Researcher: What does the surface that the binder covers look like? The target is a glycosyltransferase family 4 protein from Treponema, possibly a single domain of it, and the binder is a 71-residue minibinder.

Target sequence: MKNHSNVYAHPELVSESVKKEISNQVRNDKVEIYKIDGVGINLEKFYPVKSEEEKNALRTEKGFASDDFILIYTAEFIPRKNHKLLFDILPDLKAKIPTLKVILCGKGGLLEHYKDFTAQNKMDYVMFTGYTKNVPDYCRMSDVLVMPSHQEGLPLSMIESIATGLPVVASKIRGHTDVIEDCVNGFLFCEDDSAGFAKAIYTLYKNPALRTEMGKRNVTEAKKYSVDIAVNNMSEIYGSLIN

Starting binder sequence: SNVNLLIIVPKSEPTDEQVEEFEEAIKKYFEKNGGELLSSEIRLVGEEEDYYIYLLNMFWKFDKKTFKLKN

The two are predicted to dock like this:
């Protein structure tokens, strides 16, 4: 690339009060304001299994069966992430999907509440990992990402999950709509539409070909957010500043 | 070259691990392109309605002839 027209300063994106605070914090070096889409995700860690045999090996290692139908959600246990919607629909889903398993990764203030809830309601098909470095493996062995958040910016956890080949059932909110086009690479519903979420999950359960097709589209979509692209954007910025 | 940069990312705050991986990837880029990263800092310095504002402050040196071949 020999053209720098797509890399330019964006001083308008920072308020004068923030600029003033920053100039008090930095040394005498020049400060310039650039936009990048995010810091990116690590596609060397988040990638799909190459075969059903690999997927089944991961499941065996983690104590799951080959025929389990596994939902995953990676999020902090706080009200904004709306775990309540998921727990509201799980009993009816389990009745319809005897092999249903649920993997919830993360910590947070509501974690103990939902652990108690599952114990009281005998929901032994729900696993709480807490904080784990094994999120890529949990994603690779799962079947569907469910993300009912009330509010997101750029949803890095969603993008990490879809990089492993997961179809998505998610809330129809700005951050999610930047990544997911309804009925193309996932299903989107209002964040209080429990029936829509449940129906979409059941549809994906009954249709392995649809899961595979949406998953492949999502692997392609996730590549737009690779950390390598973020670094290439930074190299263009630095290139424009050195000359 | 010492340039303090502000990078603007979407509202979703990256994890410490995602930030560390970004920093390591930048370091590898400089090393592959004839540079040496002497020190780096990335930290949250501000927040607007729809995005976070990060300060990326890097101190590095490079062979201008080698690095310029990429321009």
């Amino acid at each position: 690339m020999k053209n720098h027209s797509n890399v330019y300063a964006h001083p308008e994106l920072v308020s004068e009060s923030v600029k003033k605070e920053i100039s008090n914090q930095v040394r005498n070096d020049k400060v310039e304001i650039y936009k990048i889409d995010g810091v990116g995700i690590n596609l060397e860690k988040f990638y799909p299994v190459k075969s059903e045999e690999e997927k089944n090996a991961l499941r065996t290692e983690k104590g799951f069966a080959s025929d389990d139908f596994i939902l995953i959600y990676t999020a902090e246990f706080i009200p904004r992430k709306n775990h309540k919607l998921l727990f509201d629909i799980l009993p009816d889903l389990k009745a319809k999907i005897p092999t249903l398993k649920v993997i919830l990764c993360g910590k947070g203030g509501l974690l103990e509440h939902y652990k108690d809830f599952t114990a009281q309601n005998k929901m032994d098909y729900v696993m709480f990992t807490g904080y784990t470095k094994n999120v890529p493996d949990y994603c690779r062995m799962s079947d569907v990402l469910v993300m009912p958040s009330h509010q997101e910016g750029l949803p890095l956890s969603m993008i990490e999950s879809i990089a492993t080949g997961l179809p998505v059932v998610a809330s129809k909110i700005r951050g999610h709509t930047d990544v997911i086009e309804d009925c193309v690479n996932g299903f989107l519903f209002c964040e209080d539409d429990s029936a829509g979420f449940a129906k979409a999950i059941y549809t994906l359960y009954k249709n392995p070909a649809l899961r595979t097709e949406m998953g492949k589209r999502n692997v392609t979509e996730a590549k737009k957010y690779s950390v390598d692209i973020a670094v290439n954007n930074m190299s263009e910025i630095y290139g424009s500043l050195i000359n | 070259s010492n340039v303090n940069l502000l990078i603007i990312v979407p509202k979703s705050e990256p994890t410490d691990e995602q930030v560390e991986e970004f920093e390591e990837a930048i370091k590898k880029y400089f090393e592959k392109n004839g540079g040496e990263l002497l020190s780096s800092e990335i930290r949250l310095v501000g927040e607007e309605e729809d995005y976070y504002i990060y300060l990326l402050n890097m101190f590095w040196k490079f062979d201008k002839k080698t690095f310029k071949l990429k321009n």

Modeller: It has three parts. Target helices offer a greasy patch, including Val231, Met234, Ile237, Tyr238, Leu241 and Ile242. Beside it runs an exposed strand, Tyr34 to Asp37, which the binder's first strand pairs with. Around the rim lie charged residues such as Lys45, Arg80, Glu152 and Arg174. Structures and binding verdicts alike are forecasts, the verdicts resting on a computed score for the modelled interface; nothing here is measured.

Researcher: Take N2D, E48L and F62S together. How does that design fare?

Modeller: It scores below the parent sequence in silico. In the parent, binder Glu48 hydrogen-bonds to the backbone of target Ser15, Phe62 packs against Ile242, and Asn2 has no steady contact. The new model doesn't place the binder reliably, so no replacement contacts can be read. Serine is small and polar, probably a poor stand-in for phenylalanine beside Ile242, but the three swaps can't be separated.

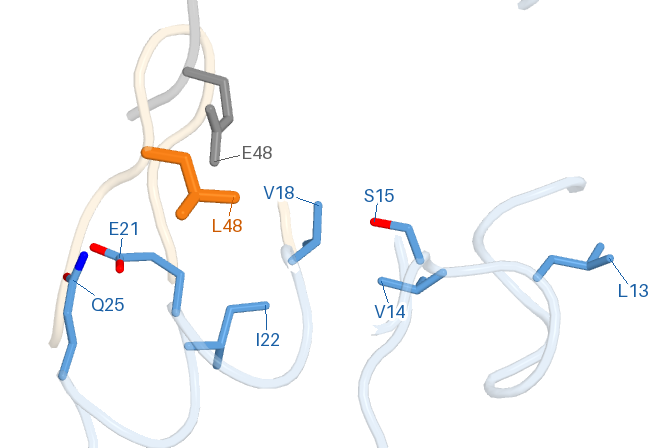
Close-up of E48L, with the old side chain in gray, the new one in orange, and target residues including Leu13, Ser15, Val18 and Ile22 in blue. The close-ups each come from a single predicted structure, whose polar contacts are dashed; the text follows the consensus of the predictions, so the two can differ.

Researcher: What about N4I, A25I and R43Q?

Modeller: That design falls well below the parent sequence in predicted binding. Asn4, in the binder's first strand, pairs backbone to backbone with target Lys30 and Glu32. Ala25 sits on the helix against Val227, and Arg43 hydrogen-bonds to Gln25. With the swaps, the binder's position becomes uncertain. Isoleucine may be too bulky where alanine fits, though the trio hides each share.

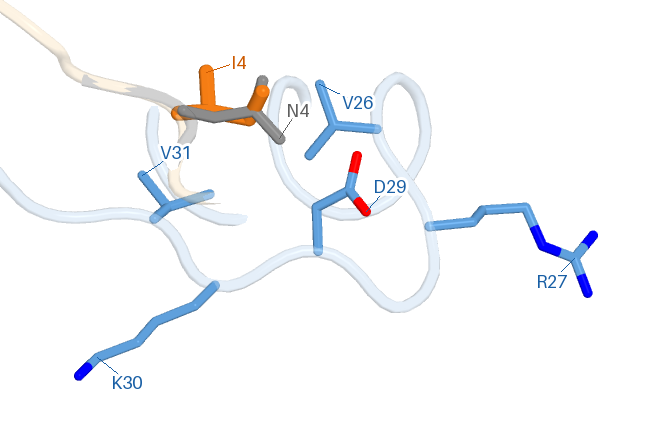
Close-up of N4I beside target residues Val26, Arg27, Asp29, Lys30 and Val31.

Researcher: And I7V, Y51K and L56F?

Modeller: In silico, this one underperforms the parent sequence. Much of the contact survives: Val7 still packs on Ile36 and Met234, and Phe56 still meets Met234. Lys51, in the third strand, keeps the hydrogen bond to Leu13's backbone but loses tyrosine's packing on that leucine. Lysine's charge may suit a greasy neighbour less well, which could explain part of the drop.

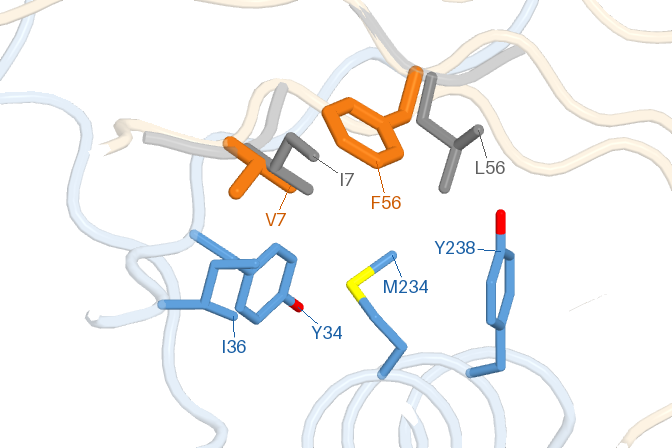
Close-up of I7V and L56F with target residues Tyr34, Ile36, Met234 and Tyr238.

Researcher: Next, P10D, K11M and V45A, at the end of strand one, in the loop after it, and in strand two.

Modeller: The trio scores well above the parent sequence in the predictions, so all three swaps are carried forward. Pro10 only packs on Asp37 and Leu154. Asp10 pairs through its backbone with Ile36 and Gly38, hydrogen-bonds to Leu154's backbone, and forms a salt bridge with Arg174, despite having Asp37 and Asp178 nearby. Met11 packs on Gly38, Val39 and Leu156, where Lys11 made little contact. Ala45 gives up valine's packing on Ile22. Opposite charge at Arg174 plausibly helps, but the gain belongs to the group.

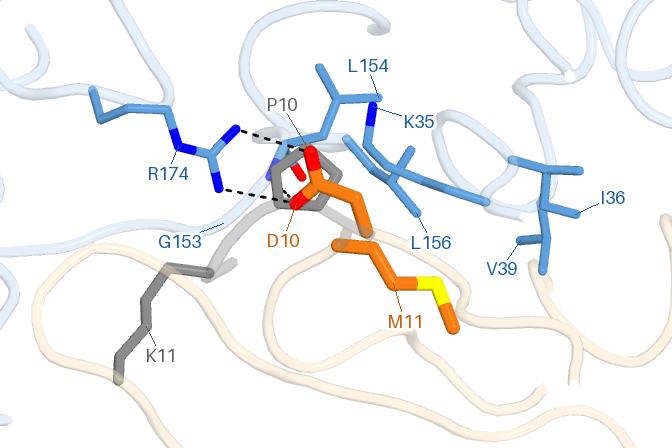
Close-up of P10D and K11M with target residues Ile36, Val39, Leu154, Leu156 and Arg174.

Researcher: Does D10G, on its own, change anything?

Modeller: Yes, the design drops far below the parent sequence in silico. Gly10 holds no steady target contact: the salt bridge with Arg174, the contacts with Leu154 and the backbone pairing with Ile36 and Gly38 all disappear. Since this is a lone swap, the loss traces to position 10, probably because glycine has no side chain to answer Arg174.

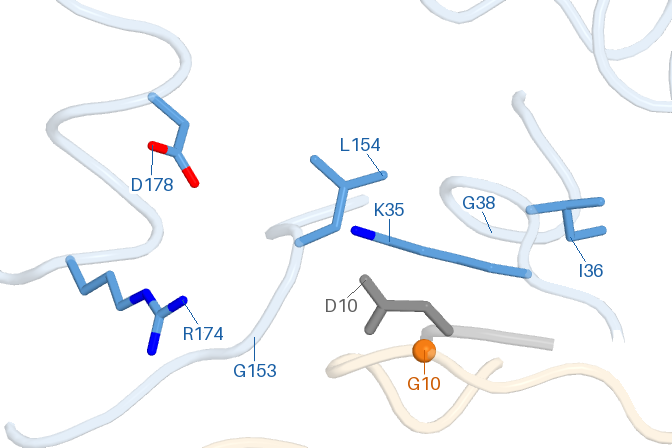
Close-up of D10G with target residues Ile36, Gly38, Leu154, Arg174 and Asp178.

Researcher: Y52F removes a hydroxyl in strand three. What follows?

Modeller: The design outperforms the parent sequence in the predictions, and Phe52 is carried forward. Tyr52 hydrogen-bonds to Arg80 and packs on Gln151. Phe52 gives up that hydrogen bond but packs on Arg80, Gln151 and Glu152. The broader packing of a less polar ring seems to outweigh the lost bond.

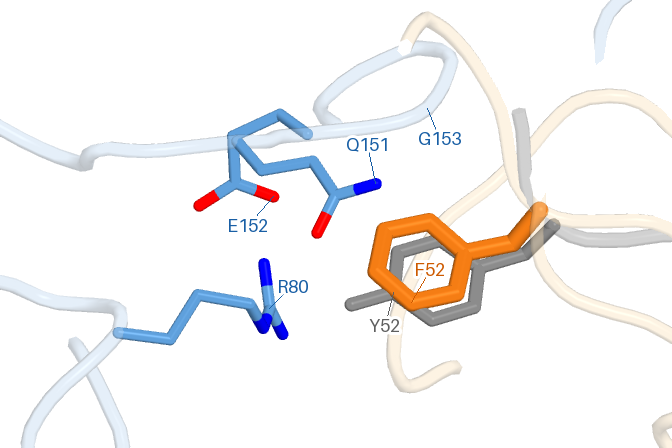
Close-up of Y52F with target residues Arg80, Gln151, Glu152 and Gly153.

Researcher: Then Q18I, D50Q and F52E?

Modeller: Predicted binding is level with the parent sequence, which stays in place. Ile18, on the helix, keeps its packing on Leu156 but loses the hydrogen bond to Glu160. Gln50 leaves Arg174 for Ser15 and Val18, while Glu52 picks up a salt bridge with that same arginine. New charge pairing may offset what is lost, though the trio can't show which swap helps or hurts.

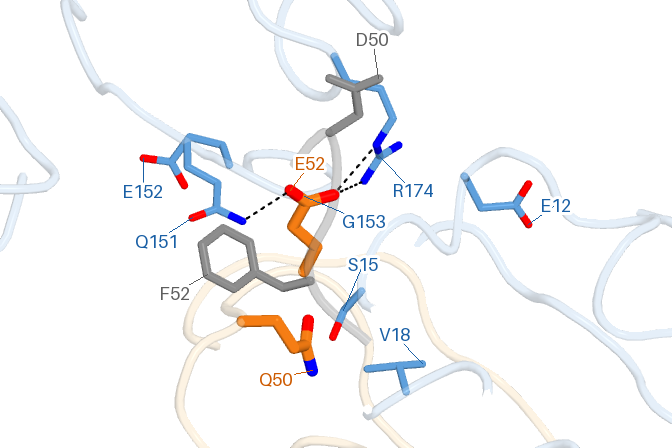
Close-up of F52E and D50Q with target residues Ser15, Val18, Gln151, Glu152 and Arg174.

Researcher: Position 10 again, now D10F alone?

Modeller: This design lands far below the parent sequence in silico. Asp10 has salt bridges with Lys35 and Arg174 here, plus the strand pairing. With Phe10 the model can't settle on a placement, so its contacts are unknown. An uncharged ring can't replace the aspartate's charge, which is the likeliest reason.

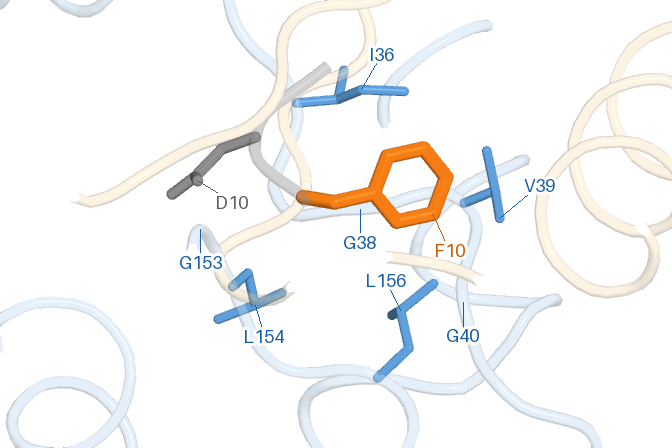
Close-up of D10F, the variant laid onto the earlier design's pose, with target residues Ile36, Val39, Leu154 and Leu156.

Researcher: E17L, Q18P and L56Y: two helix positions and one in strand three?

Modeller: Together they score far below the parent sequence in the predictions. Glu17's salt bridge with Lys45 goes, and Leu17 finds no steady partner. Pro18 only grazes Val39 and Leu156, without glutamine's hydrogen bond to Glu160. Tyr56 loses leucine's packing on Met234. Leucine has no charge to offer Lys45, a probable contributor, but blame can't be divided.

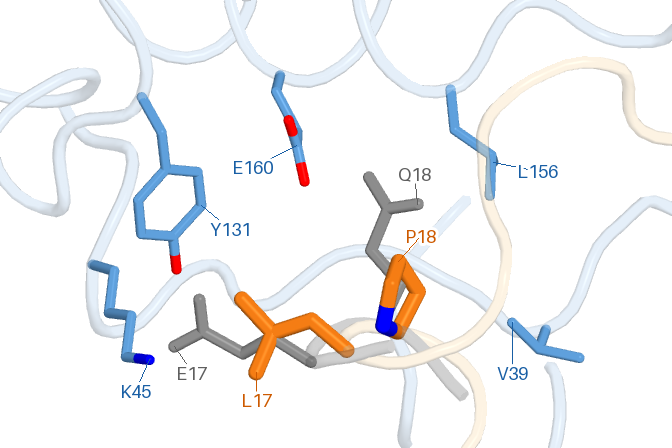
Close-up of Q18P and E17L with target residues Val39, Lys45, Leu156 and Glu160.

Researcher: What do M11G, F30I and E49P do?

Modeller: Their design underperforms the parent sequence by a wide margin in silico. Met11's packing on Gly38, Val39 and Leu156 shrinks to a light touch on Gly153 and Leu154. Ile30 loses Ser235 and keeps only a weak contact with Tyr238. Pro49 still makes its backbone hydrogen bond to Gln151. Glycine can't fill methionine's space, which may matter most, though the swaps came together.

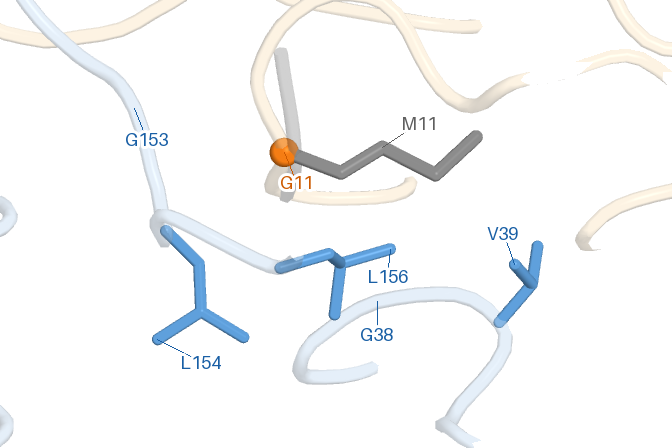
Close-up of M11G with target residues Gly38, Val39, Gly153, Leu154 and Leu156.

Researcher: N4D, I8R and S12R bring in three charges. The result?

Modeller: Predicted binding is far below that of the parent sequence. Asp4 loses the backbone pairing with Lys30 and Glu32. Arg8 leaves Leu13 and Ile33 to pack on Lys35. Ser12 hydrogen-bonds to Glu152 and to Gly153's backbone, whereas Arg12 sits against Arg80. Like charges there probably repel, but the trio leaves each cost unknown.

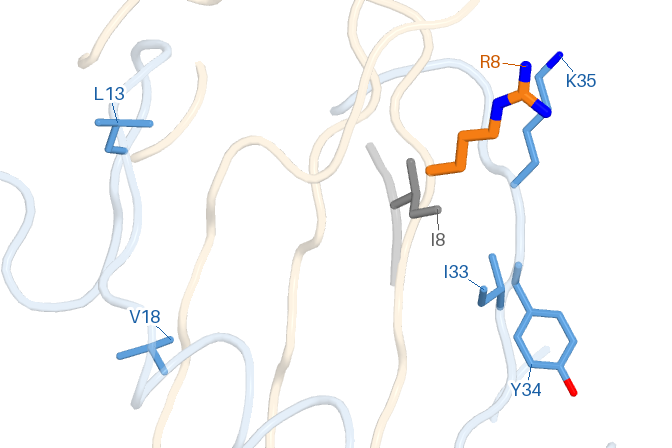
Close-up of I8R with target residues Leu13, Val18, Ile33, Tyr34 and Lys35.

Researcher: P14Y is a single swap in the loop before the helix. Does it matter?

Modeller: A great deal, in silico: the design scores far below the parent sequence. Yet Pro14 barely reaches Leu156, and neither does Tyr14. Elsewhere some contacts vanish, such as Val9 with Ile36, while others appear. The contacts don't account for so large a drop.

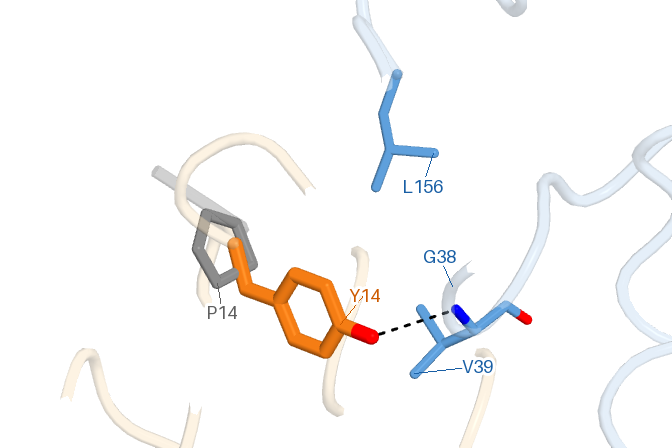
Close-up of P14Y with target residues Gly38, Val39 and Leu156.

Researcher: Y51R, also alone?

Modeller: No real change; it scores on a par with the parent sequence in the predictions and is not carried forward. Tyr51 packs on Glu12 and Leu13. Arg51 keeps Leu13 but comes near Arg174, which has the same charge. A long side chain that still covers Leu13 may be enough here.

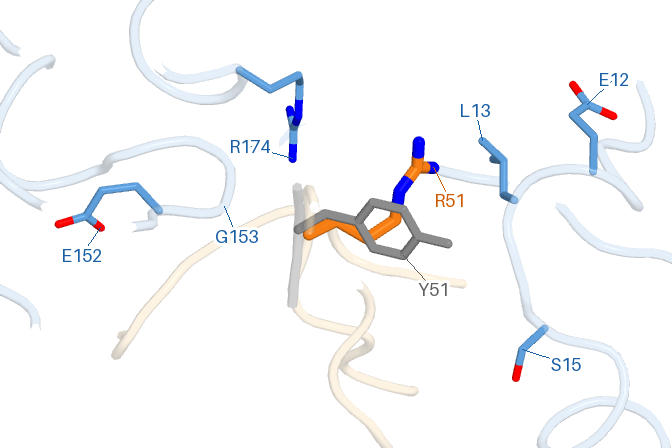
Close-up of Y51R with target residues Glu12, Leu13, Ser15, Glu152 and Arg174.

Researcher: And L5I, E21I and F22Y?

Modeller: As a set they score below the parent sequence in silico. Ile5 keeps Tyr34 and Leu241 but loses Ile237 and Tyr238. Ile21 loses glutamate's salt bridge with Lys45 and hydrogen bond to Asn42, gaining packing on Val227. Tyr22 no longer reaches Met234. Removing the charge opposite Lys45 is a likely cost, one of several possible.

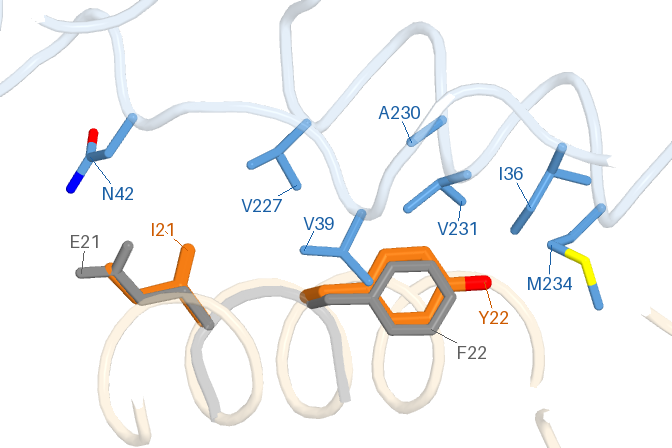
Close-up of F22Y and E21I with target residues Val39, Asn42, Val227, Ala230 and Met234.

Researcher: How about I8V, M11G and F52Y?

Modeller: The predictions put this design far below the parent sequence. Val8 keeps Leu13 and the strand pairing, trading Ile33 for Lys35. Gly11 loses the packing on Gly38, Val39 and Leu156, and Tyr52 has no steady contact. Lost nonpolar surface at 11 and 52 could explain much of this, but nothing isolates either.

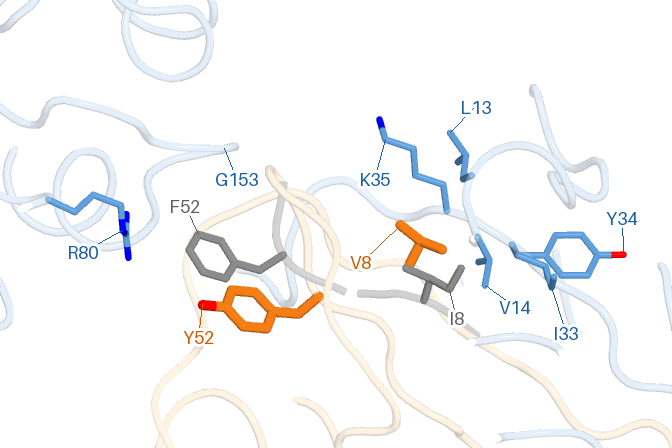
Close-up of I8V and F52Y with target residues Leu13, Ile33, Tyr34, Lys35 and Arg80.

Researcher: L6D, I26V and F30L put a charge in strand one and trim two helix residues. What happens?

Modeller: The design outperforms the parent sequence in silico, and all three swaps are carried forward. Val26 still packs on Val231 and Met234, and Leu30 on Ser235 and Tyr238. Asp6 keeps Ile22 but trades its backbone pairing with Glu32 and Tyr34 for a backbone hydrogen bond to Gln25. Ile7 gains Tyr34 and Lys35, while Asn4 loses its strand pairing. These mixed contacts don't clearly explain the gain.

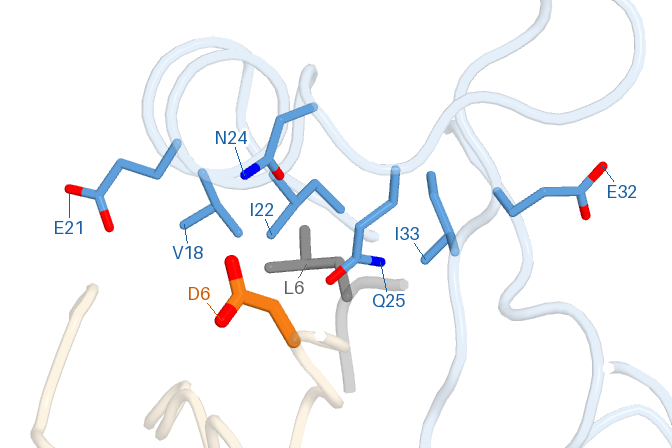
Close-up of L6D with target residues Val18, Glu21, Ile22, Gln25 and Ile33.

Researcher: Now D6L, D10K and M58Q?

Modeller: This design scores far below the parent sequence in the predictions, and the binder has no dependable placement. The parent's Asp10 holds Arg174 and Leu154, Asp6 sits by Ile22, and Met58 only brushes Met234 and Tyr238. Lysine would put a positive charge near Arg174, a probable problem, though D6L and M58Q may contribute.

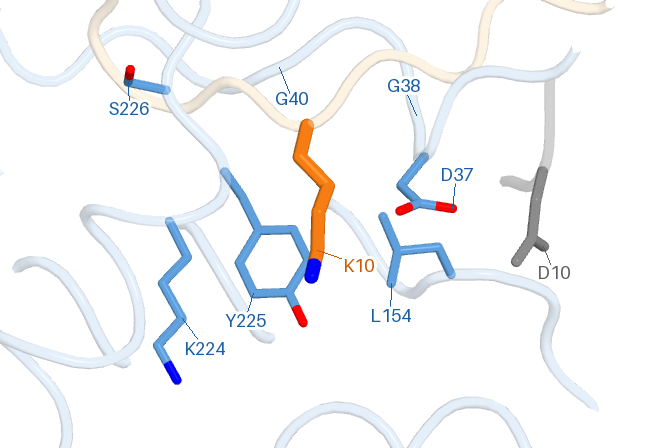
Close-up of D10K, the variant laid onto the earlier design's pose, with target residues Asp37, Gly38, Leu154 and Lys224.

Researcher: And E13D, D50H and F62D?

Modeller: It underperforms the parent sequence in silico. Asp13 keeps the salt bridges with Arg80 and Lys81. His50 swaps Arg174 for Glu152 and Gly153. Asp62 loses phenylalanine's packing on Tyr238 and Ile242. A charged side chain suits that greasy spot poorly, so F62D is a plausible culprit, not a proven one.

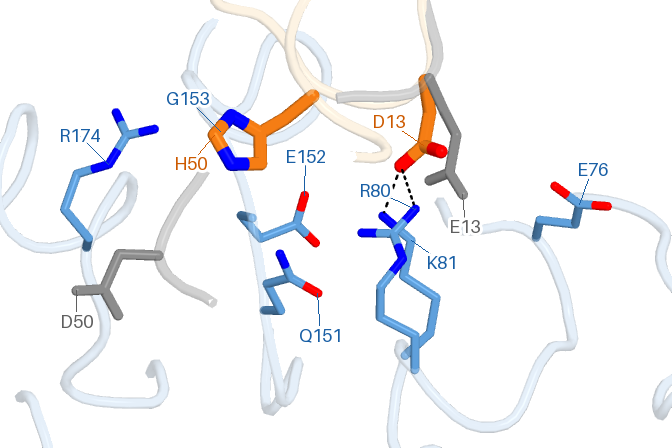
Close-up of E13D and D50H with target residues Glu76, Arg80, Lys81, Glu152 and Arg174.

Researcher: Which sequence stands as the best overall?

Modeller: The one carrying P10D, K11M, V45A, Y52F, L6D, I26V and F30L, which scores far above the starting design in silico.

Final binder sequence: SNVNLDIIVDMSEPTDEQVEEFEEAVKKYLEKNGGELLSSEIRLAGEEEDYFIYLLNMFWKFDKKTFKLKN

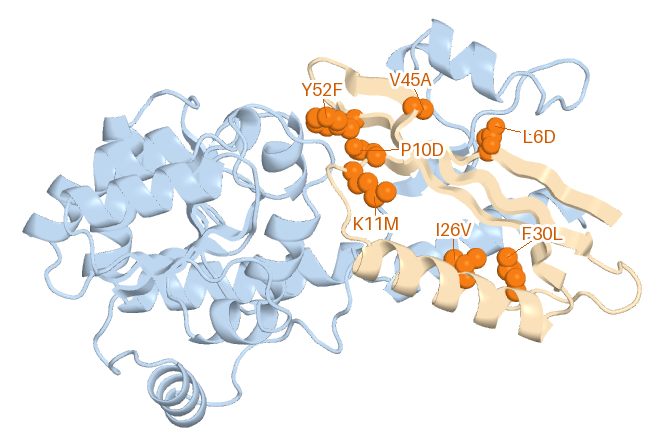
The whole final complex, with the target in pale blue, the binder in pale orange, and the side chains that differ from the start as orange spheres.

Researcher: So what does this target want from a binder?

Modeller: The predictions favor aspartate at position 10 most clearly: it answers Arg174 beside the paired strand, and glycine or phenylalanine alone costs a great deal. Lysine also fails there, in company.

At 52, phenylalanine beats tyrosine as a lone swap, though glutamate holds level within a trio. Position 11 seems to want methionine's nonpolar bulk over Val39 and Leu156; both designs with glycine there do badly, but never alone. Position 62 likewise appears to need a greasy side chain against Ile242, since serine and aspartate both appear in weaker sets.

On the helix, glutamates at 17 and 21 suit Lys45, and nonpolar residues at 22, 26 and 30 suit the patch around Met234 and Tyr238. Position 51 is forgiving, as arginine alone matches tyrosine. Aspartate at 6 is favored only as part of a group.

What to avoid: losing the charge at 10, placing arginine at 12 near Arg80, and replacing Pro14 with tyrosine, even though its contacts don't say why.